Designing a minibinder against a response regulatory domain

The binder covers a mostly helical surface of a response regulatory domain-containing protein from a marine sediment metagenome, where nonpolar and aromatic side chains lie among polar and charged ones.

Target sequence: MKILLAEKRKNHISAVKLALTQIKDCECKKISSIIIADDIKKLDKKLKKEKPDILILDGDFISYQTKENISPLKALYPEMSILILTTSFKQEKKFTKVGIEDFISKDSAEKFYNEMVIFLNKESNKKRNR

Starting binder, 89 residues: LRRLQRRYVAKFERKYRRRLQSARAARRIFNYYVRRLRAAGYGAAAVRQFLFLILRLMFRMADIPGVEVEEDDNDDDNANDADIADDDN

Modelled complex:
């Protein structure tokens, strides 16, 4: 599985990448690569070039107009799974309205790690069953 | 391990704050402390609790301007971490 992480903050990029590396080593060997996009131009370029299986998207990466930014992504990349990293319940509602079902909070490092393991193993099993 | 290090958490954050902005450096710091934990007889549960501590700190920290993003080629030894091993004991 190829993962693209879209996040602006360097310390959060490092944290998520450290967590994903530990999951790759210990919990889910199907992770093949982790690609970073720290702005919207890089996100668009890397989506076209790399065709990732999973987009991990920080909820604050794209502005509060999520329908205009997310609906085209689902249409352009229908096989790509989208996971939102969120900081508030209000933010989740905006994404739910456009059909996003997968959210993980950064508020608890333990929950973040454990829920990420569950999500990534679920995505790995979809590929194995197919 | 977390309870014993409570008064040292601020010291750890101050010492590593800049390097934790780099995923490569954060991995090297994590691996260094994992080696110390295992040498002291701690198992996987302690390593996991340390991982959660580091992740919590990294999610809390503000960005530091001027930190470069590095591509991850391979892992290297922590040659410049001598002050990590120099505790107040």
């Amino acid at each position: 599985m190829k993962i693209l992480l879209a996040e602006k903050r360097k310390n959060h990029i490092s944290a998520v990448k450290l967590a994903l590396t530990q999951i790759k080593d210990c919990e889910c060997k199907k992770i093949s690569s982790i690609i970073i996009a720290d702005d919207i131009k890089k996100l668009d370029k890397k989506l076209k070039k790399e065709k990732p299986d999973i987009l991990i998207l920080d909820g604050d990466f794209i502005s509060y107009q999520t329908k205009e930014n997310i609906s085209p992504l689902k249409a352009l990349y229908p096989e790509m799974s989208i996971l939102i990293l969120t900081t508030s319940f209000k933010q989740e509602k905006k994404f739910t309205k456009v059909g996003i079902e997968d959210f993980i909070s950064k508020d608890s490092a333990e929950k973040f790690y454990n829920e990420m393991v569950i999500f990534l193993n679920k995505e790995s099993n979809k590929k194995r069953n197919r | 391990l977390r309870r014993l290090q409570r008064r040292y958490v601020a010291k750890f954050e101050r010492k590593y704050r800049r390097r934790l902005q780099s995923a490569r450096a954060a991995r090297r710091i994590f691996n260094y402390y994992v080696r110390r934990l295992r040498a002291a007889g701690y198992g996987a549960a302690a390593v996991r609790q340390f991982l959660f501590l580091i992740l919590r700190l990294m999610f809390r920290m503000a960005d530091i301007p001027g930190v470069e993003v590095e591509e991850d080629d391979n892992d290297d030894d922590n040659a410049n971490d001598a002050d990590i091993a120099d505790d107040d004991n």

Binder helices 2 and 3 and nearby loops meet target residues from R9 to Q22 and from K106 to Y113. All structures and binding effects described here come from prediction, not from experiment. Each mutant alters the parent sequence, meaning the best binder so far.

1. Problem: What follows from M to L at position 58 and A to P at position 62? Solution: Computed binding goes up, and this becomes the parent sequence. On helix 3, L58 keeps methionine's contacts and adds packing against target N11, while binder L55 reaches target A109. Proline may stiffen its loop, but neither change is tested alone.

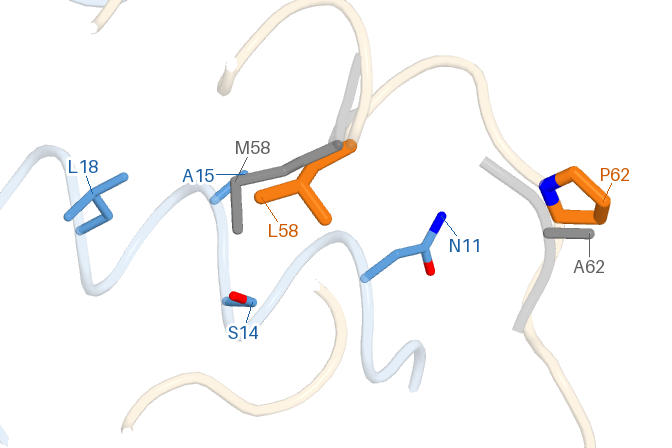
M to L at position 58 and A to P at position 62, with old side chains gray, new ones orange, and target N11, S14, A15 and L18 blue. The close-ups each come from a single predicted structure, whose polar contacts are dashed; the text counts only contacts that most of the models share.

2. Problem: What about R to H at position 27 with L to M at position 55? Solution: Computed binding holds level, so the parent sequence stays. M55 adds target F112 to its contacts, while H27 on helix 2 only grazes target T21, which arginine rests against. The effects may cancel.

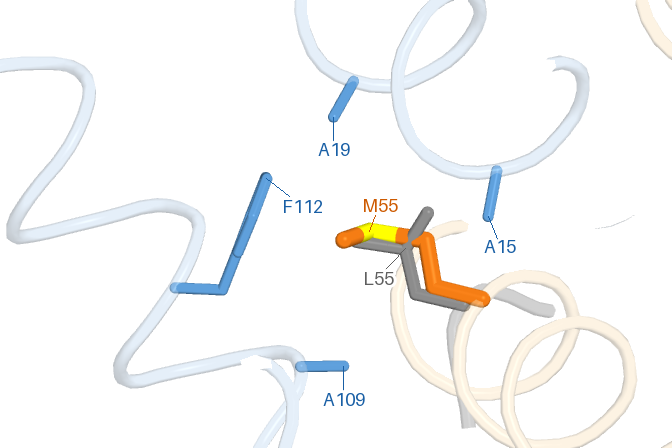
L to M at position 55, beside target A15, A19, A109 and F112.

3. Problem: How do L to V at position 58 and M to S at position 61 fare? Solution: They are predicted to weaken binding. V58 shifts from target S14 toward H12, and S61 loses its packing and backbone hydrogen bond with target N11. Shorter side chains may cover this patch poorly.

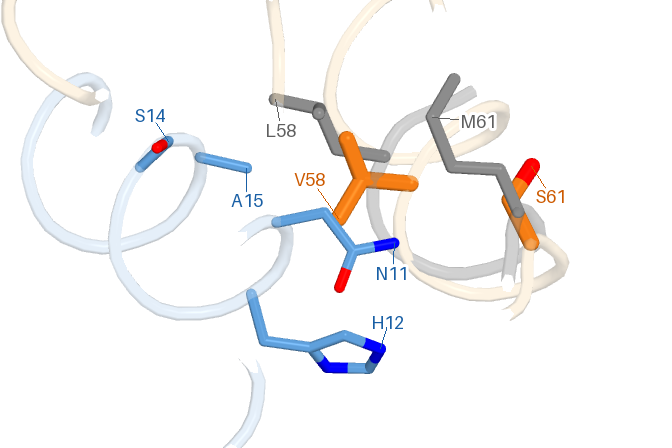
L to V at position 58 and M to S at position 61, near target N11, H12, S14 and A15.

4. Problem: What comes of F to Y at position 52 and E to K at position 68? Solution: The pair is predicted to be harmless, but is not kept. Either ring at 52 lies against target A109, E110 and Y113, and loop position 68 loses only a faint contact with target K10.

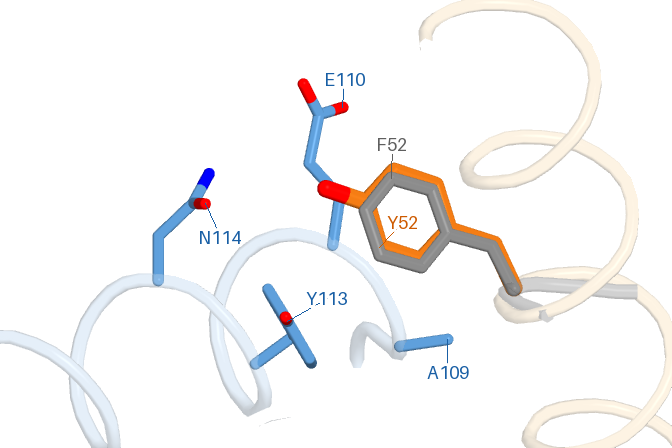
F to Y at position 52, with target A109, E110 and Y113.

5. Problem: And R to H at position 27 with E to V at position 71? Solution: Computed binding hardly moves. Packing against target T21 fades again, and loop position 71 stops brushing target K46, suggesting that neither contact matters much here.

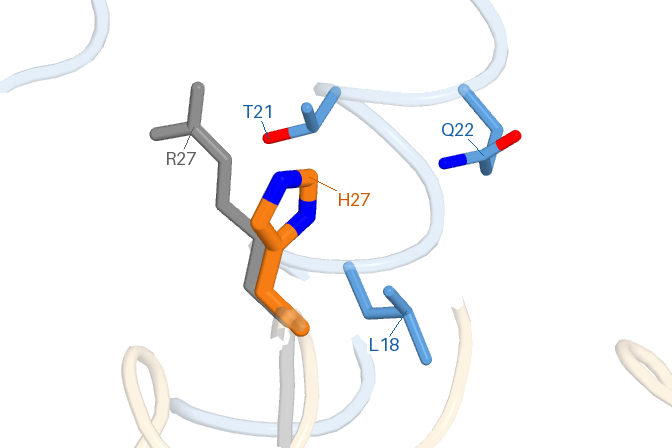
R to H at position 27, near target L18, T21 and Q22.

6. Problem: What do Q to A at position 21 and R to Y at position 56 do? Solution: This mutant is expected to be a weaker binder. Loop residue A21 trades packing against target N11 for a backbone hydrogen bond to S14. Y56 remains peripheral, but its neighbor L55 loses target A109. Reduced packing may be responsible.

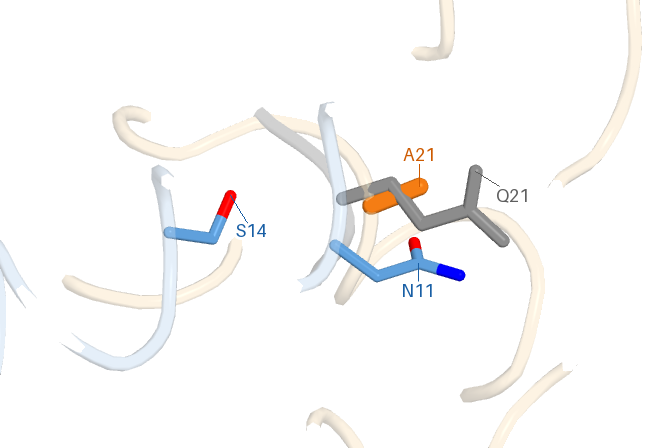
Q to A at position 21, beside target N11 and S14.

7. Problem: How about L to N at position 58 with V to Y at position 67? Solution: The calculation is indifferent. Asparagine, close to leucine in size, still meets target N11 and A15 and hydrogen-bonds to S14. That may offset the backbone bond to target K10 lost at loop position 67.

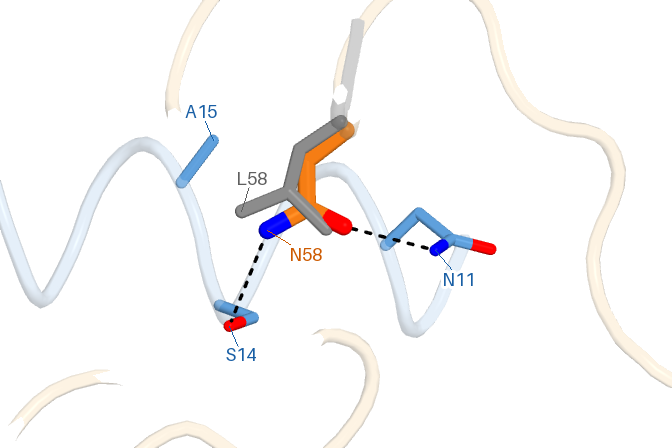
L to N at position 58, with target N11, S14 and A15.

8. Problem: What happens with V to A at position 47 and L to A at position 58? Solution: Computed binding goes down. A58 retains packing against target N11 but loses S14 and A15, probably because a methyl group cannot span them. Position 47 gives up just a glancing contact with target Q22.

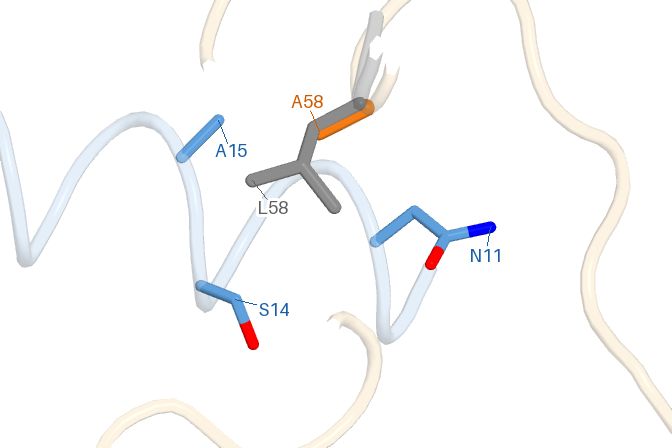
L to A at position 58, near target N11, S14 and A15.

9. Problem: Where do F to R at position 59 and E to A at position 68 lead? Solution: They are predicted to weaken binding greatly. On helix 3, F59 nestles among target H12, A15, V16, K106 and F112. Arginine instead bonds to the target's K106 backbone and forms a salt bridge with D107, apparently poor compensation for nonpolar packing. Position 68 still skims target K10.

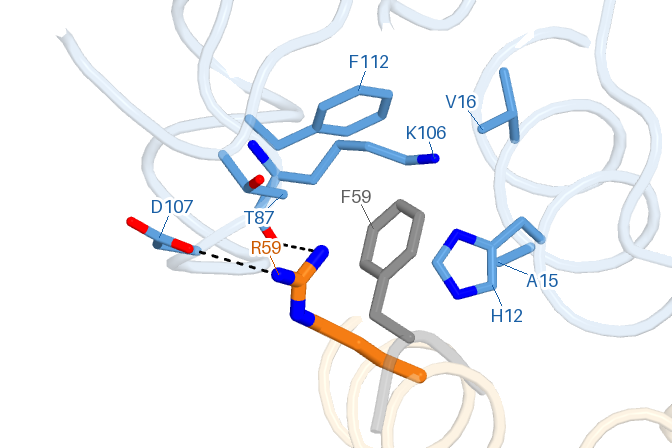
F to R at position 59, among target H12, V16, K106, D107 and F112.

10. Problem: What of D to E at position 63 with V to A at position 67? Solution: Computed binding is essentially unchanged. E63 stays against target R9, while these loop positions lose their hydrogen bonds to target K10 and N11. Such bonds may be worth little where water can replace them.

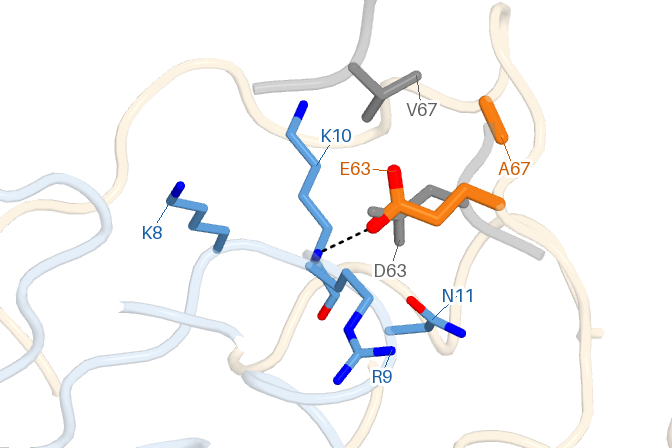
D to E at position 63 and V to A at position 67, beside target R9, K10 and N11.

11. Problem: How does the binder take F to L at position 52 and L to M at position 58? Solution: The calculation disfavors the pair. L52 keeps target E110 but loses A109 and Y113, suggesting that a broad ring fits better. M58 undoes an earlier change and lets go of target N11, so both may contribute.

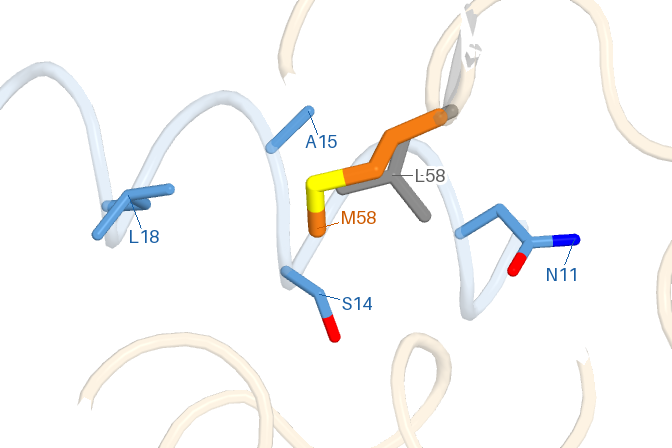
L to M at position 58, with target N11, S14, A15 and L18.

12. Problem: What results from P to E at position 62 and D to E at position 63? Solution: The changes are predicted to be neutral. Position 62 loses only a marginal contact with target N11, and E63 moves its packing from target R9 to K10. This loop seems adaptable.

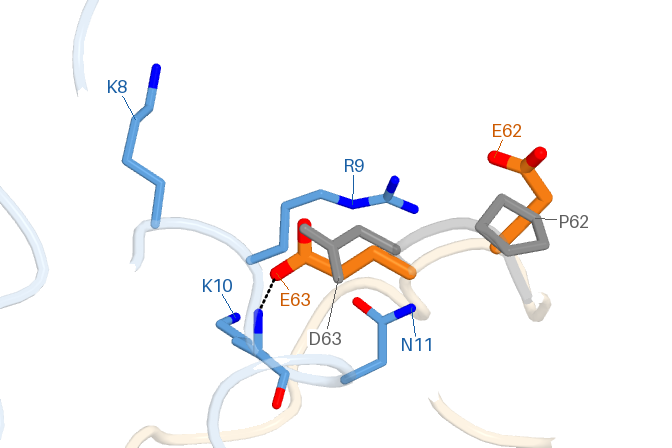
P to E at position 62 and D to E at position 63, near target R9, K10 and N11.

13. Problem: What about F to L at position 30 with F to E at position 59? Solution: A weaker binder is expected. On helix 2, L30 holds target L18 but loses Q22. E59 keeps the backbone bond to target H12 yet none of the ring's packing, again suggesting that charge suits this pocket poorly.

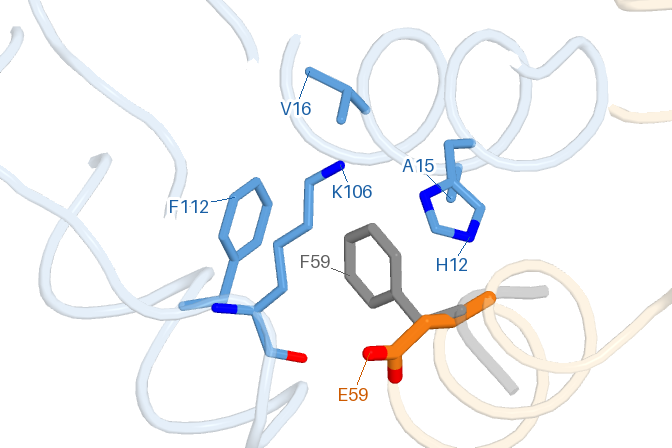
F to E at position 59, among target H12, A15, V16, K106 and F112.

14. Problem: How do L to H at position 20 and F to Y at position 52 fare? Solution: They are predicted to strengthen binding, and both enter the parent sequence. Loop position 20 switches its backbone hydrogen bond from target S14 to K10, and binder Y16 gains hydrogen bonds to target N11 and S14. Y52 keeps phenylalanine's contacts. Mutant 4 hints that histidine matters more, though it is never tested alone.

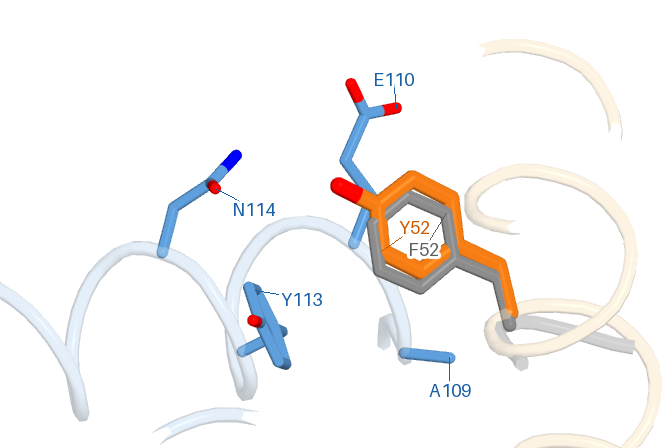
F to Y at position 52, beside target A109, E110 and Y113.

15. Problem: What follows from Q to L at position 5 and E to K at position 68? Solution: Computed binding stays about the same. Position 5 on helix 1 has no lasting target contact either way, and position 68 remains at the fringe near target K10, so little is probably at stake.

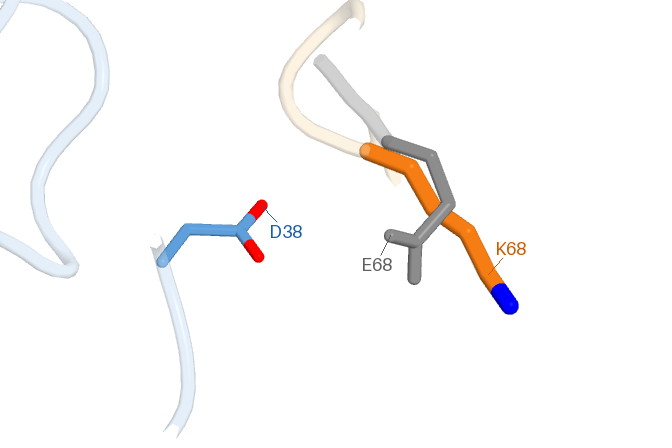
E to K at position 68, with target D38.

16. Problem: What do Y to E at position 52 and I to Q at position 54 do? Solution: They are predicted to be harmful. E52 loses target A109 and Y113 and sits against E110, whose like charge may repel it. Q54, like isoleucine, only brushes target L18. A new salt bridge from binder R56 to target E110 apparently cannot compensate.

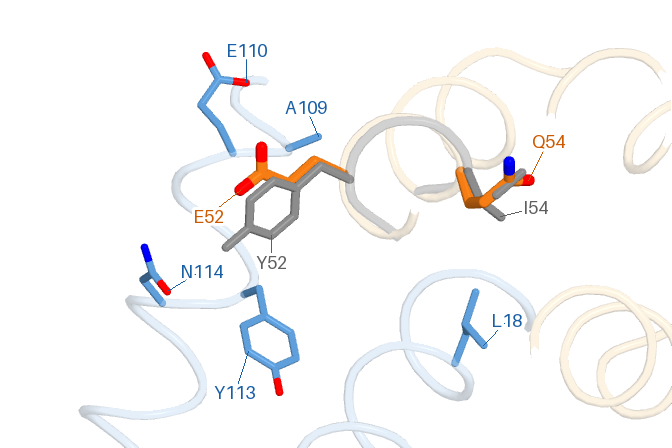
Y to E at position 52 and I to Q at position 54, near target L18, A109, E110 and Y113.

The best design overall is mutant 14, which carries H20, Y52, L58 and P62. It is expected to be a stronger binder than the start, and its interface is predicted with confidence.

Final sequence: LRRLQRRYVAKFERKYRRRHQSARAARRIFNYYVRRLRAAGYGAAAVRQFLYLILRLLFRMPDIPGVEVEEDDNDDDNANDADIADDDN

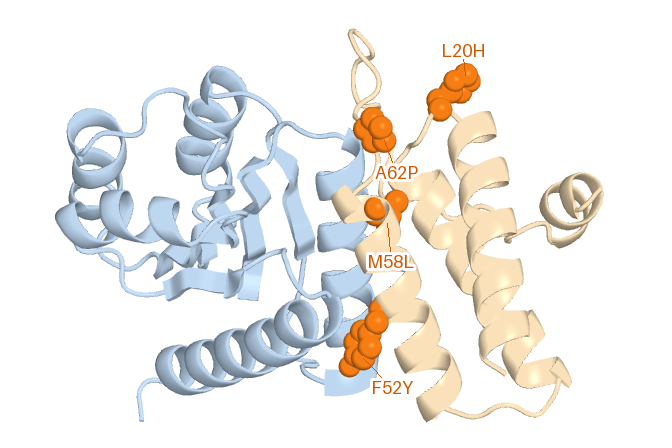
The final complex, with the target pale blue, the binder pale orange and side chains that differ from the start as orange spheres.

The predictions favor an interface built on binder helix 3: phenylalanine at 59 against target H12, A15, V16 and F112, an aromatic ring at 52 across target A109, E110 and Y113, and a medium-sized residue at 58, leucine or perhaps asparagine, beside target S14 and A15. Binder F30, L51 and L55 extend the nonpolar cover, while Y16 and the backbone of H20 hydrogen-bond to the target's polar edge. Binder loop positions 63, 67 and 68 appear tolerant. Since the changes come in pairs, the warnings are inferences: avoid charge at 59, loss of the ring at 52, and small side chains at 58, and do not trade packing for a salt bridge.